# Fitting a helical minibinder to the loops of an NlpC/P60 protein

The target was an NlpC/P60 family protein from Actinomycetota, possibly a single domain of a longer chain. The family is best known for enzymes that cut peptides in bacterial cell walls.

Target sequence: MAVSTALAQVGKPYLWGATGPNAFDCSGLTSYAWRAAGVTIPRTSGAQFAGLRKVTRAQLQPGDLVFYNSPISHVAMYVGGDTIVEASRSGIPVRTASLSARSPVGYARP

Starting binder, 72 residues: MLKNMSKEEFMAYVKERLKGLLKSPMSEKEFYREINKLVEGLENNDELQDDDFKEEVRKLVRAALEARKAAQ

Co-folded model of the target and the binder:
């Protein structure tokens, strides 16, 4: 399950270019979690948005990807409610956060 | 400064900075932080938004991590 894999990474450090198991960047975390579920997705946040099936906010389900910024520079995984799991930036370990605290620009399903 | 670098210039810069970081005593947390700072310009430079180029930079970062572990 991609969601449980992503949540298990909470507390691990952010490292640009990392795809696990010891550290992650934003799209490295989503790639790692989905690969553990048997699904390969593109490596970067922009490529993940471009290459995956788009869904609306109303269609969002746990495991779907949430994209931020214009141009897209961040991706997180939706885990239900108003909650995402993410590797956000240097100095912040993998964590859960509020989906709506920032303004998502799109959603996609692996 | 980093925002104006070509791919060749950025790669040379990264290689030199990684060499310097590997020689400096620092914690793993500090090492990660320095790597993250080093590549901030890559993500902010539209001319460097090439997946193959970024993968080459990722390989260098991975090699530096392995070199650091071997020196432990």
């Amino acid at each position: 399950m991609a969601v449980s894999t992503a949540l298990a990474q909470v507390g691990k450090p952010y490292l640009w270019g990392a795809t696990g198991p010891n550290a992650f960047d934003c799209s490295g975390l989503t790639s790692y979690a989905w690969r553990a579920a048997g699904v390969t997705i593109p490596r970067t946040s922009g490529a993940q948005f471009a290459g995956l099936r788009k869904v609306t906010r109303a269609q969002l389900q746990p495991g779907d990807l949430v994209f931020y910024n214009s141009p897209i520079s961040h991706v997180a995984m939706y885990v239900g409610g108003d909650t995402i799991v993410e590797a956000s930036r240097s100095g912040i370990p993998v964590r859960t956060a509020s989906l709506s605290a920032r303004s998502p620009v799109g959603y996609a399903r692996p | 400064m980093l925002k104006n670098m070509s791919k060749e210039e950025f790669m040379a810069y990264v290689k030199e900075r990684l060499k310097g970081l590997l020689k400096s005593p620092m914690s793993e947390k500090e090492f990660y932080r320095e790597i993250n700072k080093l590549v901030e310009g890559l993500e902010n430079n539209d001319e460097l938004q090439d997946d193959d180029f970024k993968e080459e930079v990722r390989k260098l970062v991975r090699a530096a991590l392995e070199a650091r572990k071997a020196a432990q």

The site lay in the target's loops, comprising P13 through G17, N22, A23, R43, T44, S90 and G91. Every structure here, and every rise, fall or standstill in binding, was computed rather than measured.

A script chose the mutations, applying each set to the best design so far, called the reference. The starting binder was the first reference, and the model could not place it reliably on the target.

## Helices 2 and 3

The first variant altered the binder's helix 2 with N36L, L42V and E43L, and its predicted grip loosened. Swapping an amide and an acid for leucines made the helix greasier, but neither design docked convincingly, so contacts could not explain the loss.

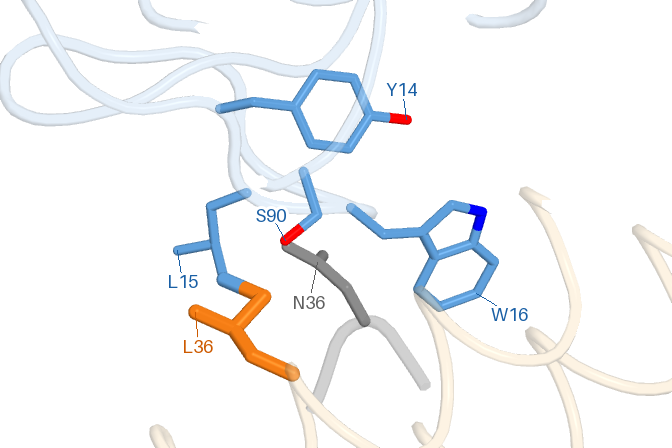
N36L near target Y14, L15, W16 and S90, with the old side chain gray, the new one orange and target residues blue. Each close-up shows one of several predicted models, with close polar atoms joined by dashes; the text follows the consensus of the predictions, so the two can differ.

The combination of L42I and E43Y in helix 2 with R58F in helix 3 was flagged as a possible affinity loss. Two charged side chains became aromatic, yet the binder still had no settled position.

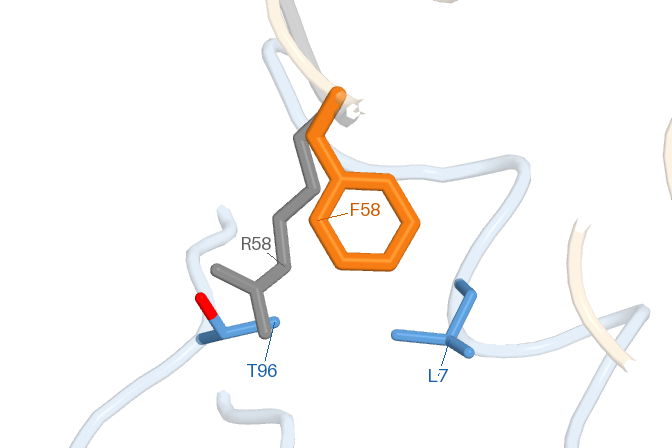
R58F with target L7 and T96, the old binder laid onto the new pose.

According to the model, E43D, D51F, V57T and R58A together decreased binding. The last three changed the character of helix 3, adding a ring and a hydroxyl and removing a long basic side chain. Placement remained uncertain.

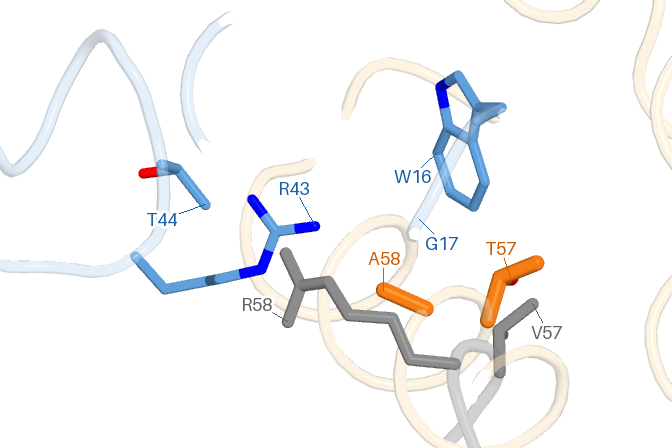
R58A and V57T near target W16, G17, R43 and T44.

The binding prediction for R33I, E43A, V61I and L65T was a loss. These removed charges from helix 2 and reshaped hydrophobic positions in helix 3, again without yielding a trustworthy interface.

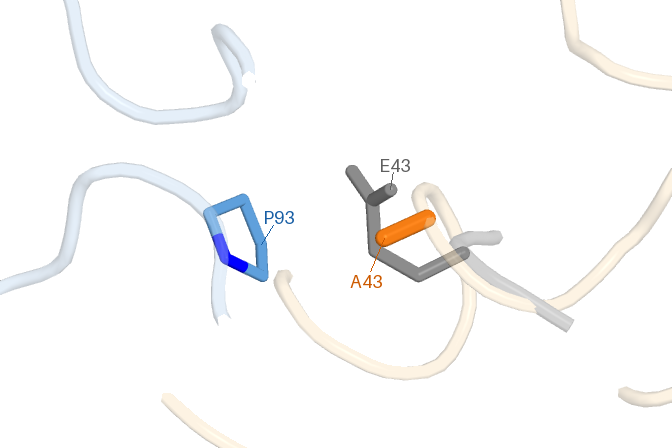
E43A with target P93, the old binder laid onto the new pose.

Next, helix 2 received R33Y, I35E and V39M, and the modelled hold weakened. I35E put a charge in place of a hydrocarbon, but without a reliable pose its role was unclear. The starting binder remained the reference.

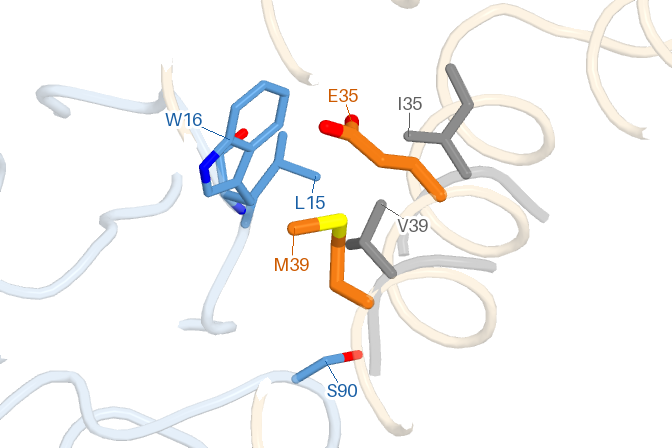
V39M and I35E near target L15, W16 and S90, the old binder laid onto the new pose.

## The edges of the binding face

A variant with K29L, D50A, K54H and A71L showed a possible affinity gain. The binder now docked in a credible orientation, with its L29 in helix 2 resting against target P13 and its H54 in helix 3 grazing target W16. Binder A50, in a loop, and L71, at the end of helix 3, made no lasting contact.

Leucine plausibly suited proline's nonpolar ring better than a charged lysine did, although no single mutation could be credited. All four entered the reference.

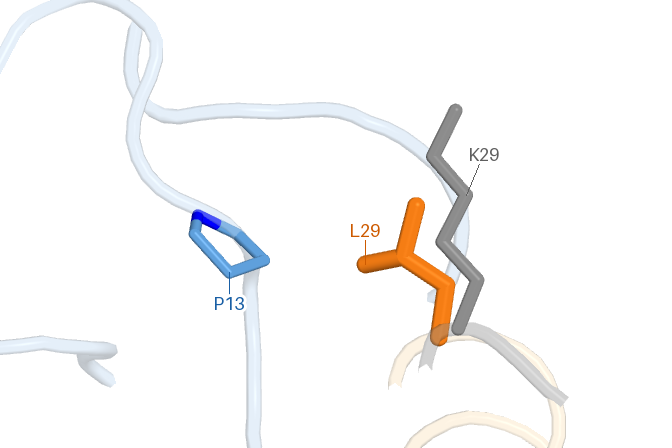
K29L beside target P13.

In the model, adding E43Y, E55A and R68H sharply decreased binding. Binder E43 had only brushed target W16, while E55 and R68 in helix 3 had no consistent target partner. The pose nevertheless became unreliable, a result those sparse contacts did not explain.

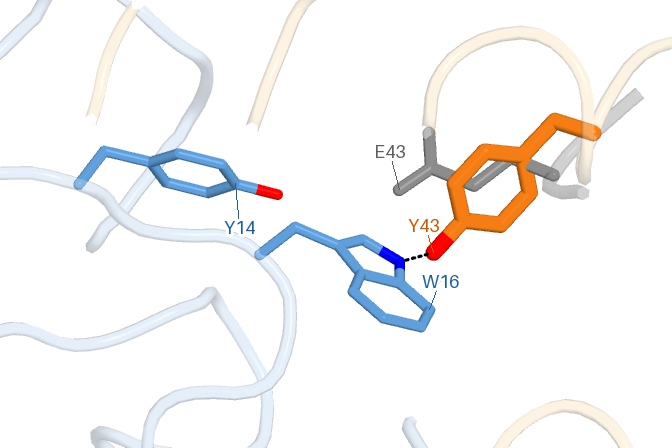
E43Y near target Y14 and W16.

For N45S and L65V, the computed verdict was a gain. Position 45, in helix 2, stayed clear of the target. In helix 3, binder L65 had leaned on target L15, whereas the shorter valine scarcely reached it. Close packing there was apparently dispensable, though the contacts did not reveal why the pair helped. Both were carried forward.

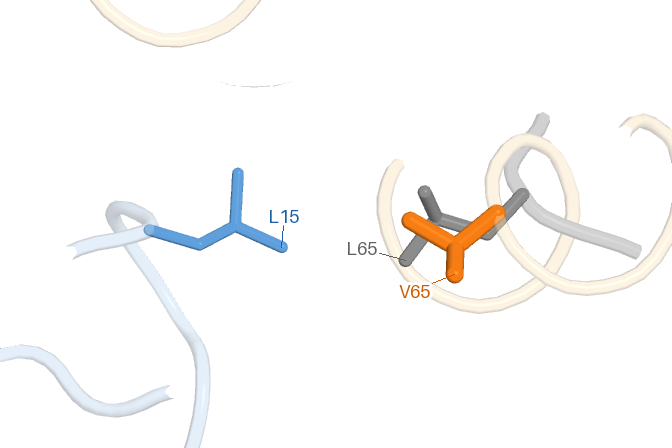
L65V beside target L15.

Altering the binder with M1D and L60A left its predicted grip about the same. Neither the N-terminal residue nor position 60 in helix 3 engaged the target before or after, consistent with the neutral result. The reference was unchanged.

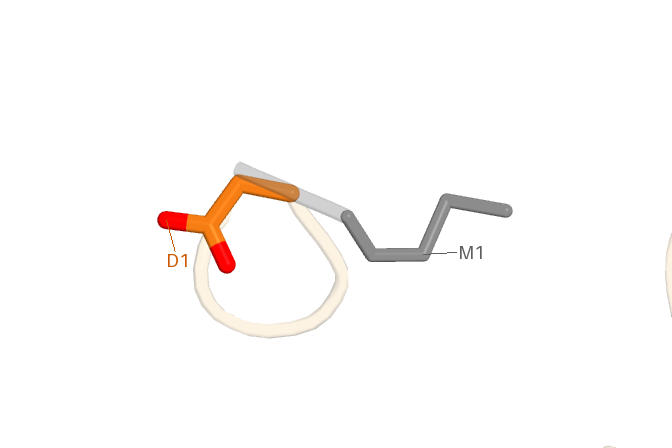
M1D, the old binder laid onto the new pose, with no target residue close enough to draw.

## The face opposite L15

The set Y32M, R58Q, V61G and K69R came back with a large possible affinity loss. In the reference, binder Y32 in helix 2 had covered target P13, L15 and A23. From helix 3, V61 had pressed against target L15 and W16, R58 had lain along target W16, G17 and R43, and K69 had just reached target N22.

The variant no longer docked reliably. Glutamine removed a positive charge near target R43, but any benefit may have been outweighed by losing the tyrosine ring and valine side chain. Glycine also tends to destabilize helices.

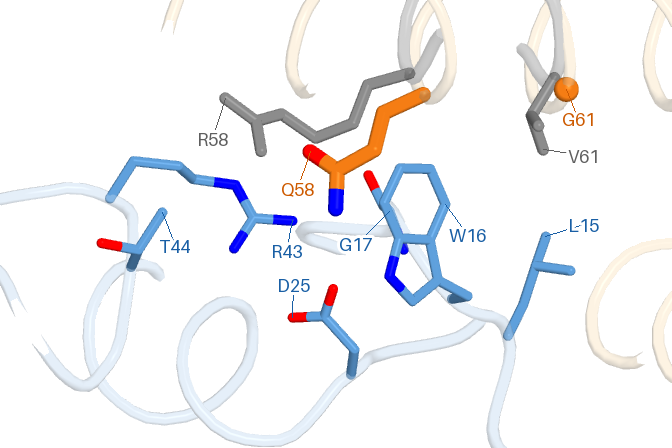
R58Q and V61G near target L15, W16, G17, D25, R43 and T44, the variant laid onto the earlier design's pose.

The model indicated that Y32H with I35V greatly decreased binding. Both original helix 2 residues had met target L15, with Y32 also spanning P13 and A23, and the variant had no dependable pose. Histidine is smaller and more polar than tyrosine, and valine is a carbon short of isoleucine, so this nonpolar patch may have needed fuller coverage. Neither variant was kept.

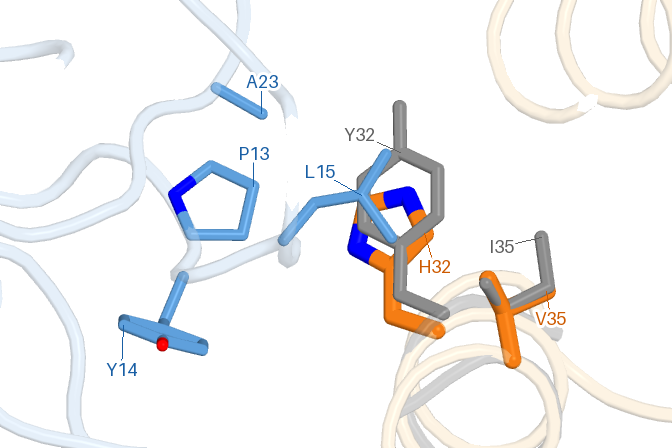
Y32H and I35V near target P13, Y14, L15 and A23.

## Around W16 and T44

The predicted effect of M1D, E47K and D51E was a gain. Binder positions 1 and 47, both in loops, remained away from the target. At the start of helix 3, D51 had skimmed target T44, while E51 made no persistent contact.

Elsewhere, binder H54 settled against target W16 as binder L42 lost its packing on that ring. This rearrangement may have helped, but it could not be traced to one mutation. The variant became the reference.

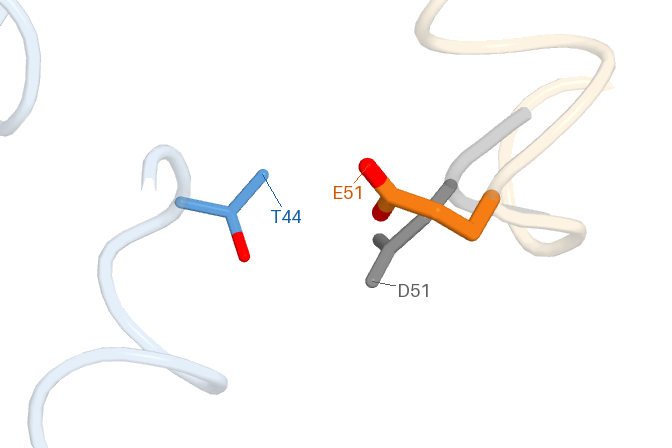
D51E near target T44.

With H54Q and L60A, the binder's modelled hold stayed roughly as it was. Histidine's packing on target W16 gave way to light glutamine contacts with W16 and T44, while position 60 again stayed out of the interface. A ring at binder position 54 therefore seemed optional. The reference stood.

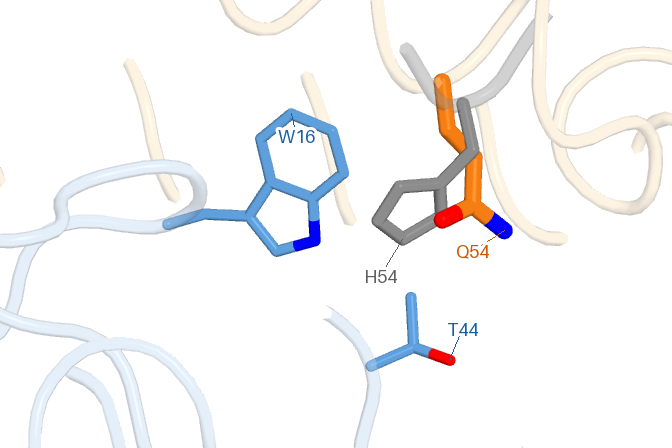
H54Q near target W16 and T44.

R33Y, V57Y and K69H together raised a flag for a large possible affinity loss. Binder R33 had been in glancing contact with target S90 and G91, and K69 with target N22, while V57 had fitted against target W16. No reliable pose survived. A bulky tyrosine may have crowded the space that valine filled, though the other mutations could have contributed. The set was dropped.

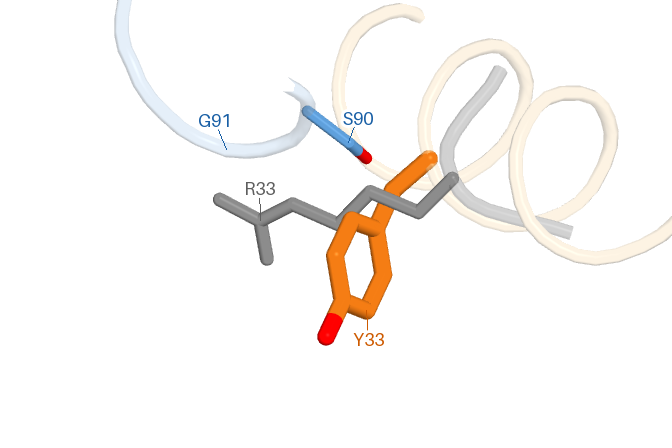
R33Y near target S90 and G91.

According to the prediction, E43Y, N44T and A67K increased binding. Where binder E43 had made only passing contact with target W16, Y43 formed a hydrogen bond to it. Tyrosine's long reach and terminal hydroxyl plausibly suited that gap. Binder positions 44 and 67, in helices 2 and 3, did not engage the target.

E43Y had also appeared in two losing variants, so any benefit probably depended on the surrounding sequence. All three mutations joined the reference.

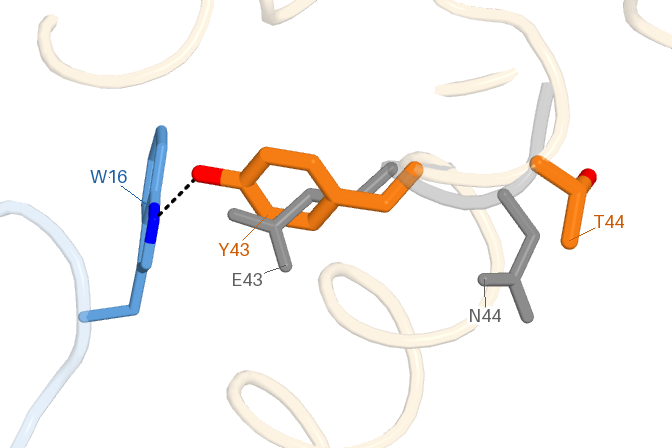
E43Y and N44T near target W16.

For R33H, I35S and V39W, the computed call was a large loss. These helix 2 positions had lightly met target S90 and G91, packed against L15, and packed against W16, respectively. The variant could not be placed with confidence. Serine probably offered L15 too little nonpolar surface, and tryptophan may have been too large for valine's place. The reference stayed.

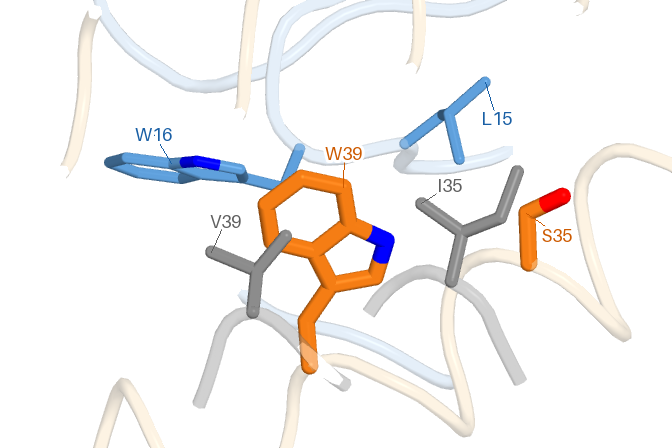
V39W and I35S near target L15 and W16.

## The assembled interface

The best design was the reference completed by E43Y, N44T and A67K. It had a confidently modelled interface and was predicted to bind far better than the start.

Final binder: DLKNMSKEEFMAYVKERLKGLLKSPMSELEFYREINKLVEGLYTSDKLQAEDFHEEVRKLVRAAVEKRKALQ

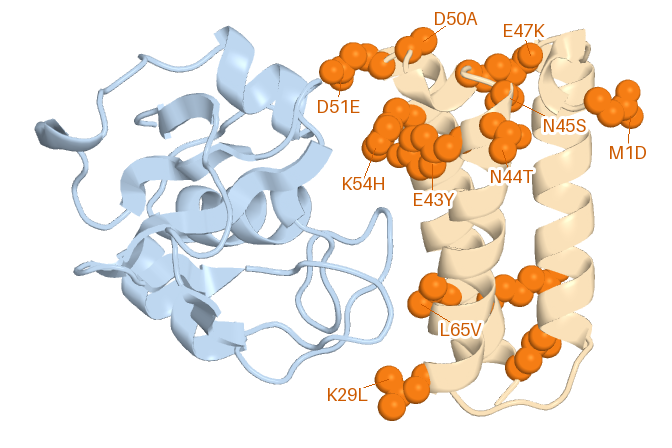
The final complex, with the target pale blue, the binder pale orange and side chains that differ from the start as orange spheres.

## What this target wants

The predictions favored a nonpolar face around target P13, L15 and W16. On the binder, that meant leucine at 29 against P13, a broad tyrosine at 32 across P13, L15 and A23, and isoleucine at 35 against L15. Compact valines at 39, 57 and 61 surrounded W16, with V61 also meeting L15. Histidine at 54 added packing on W16, although glutamine was tolerated.

Polar groups complemented that packing. Binder N36 hydrogen-bonded to the backbone of target Y14 and W16, and to S90. Binder Y43 bonded to W16, and in the final model E51 bonded to T44. Binder R58 lay against target W16, G17 and R43 despite the nearby like charge, and no variant showed that replacing it helped.

Since mutations came in groups, the cautions remain inferences. The predictions favored avoiding smaller or more polar residues at binder positions 32 and 35, glycine at 61, and large aromatics at 39 and 57.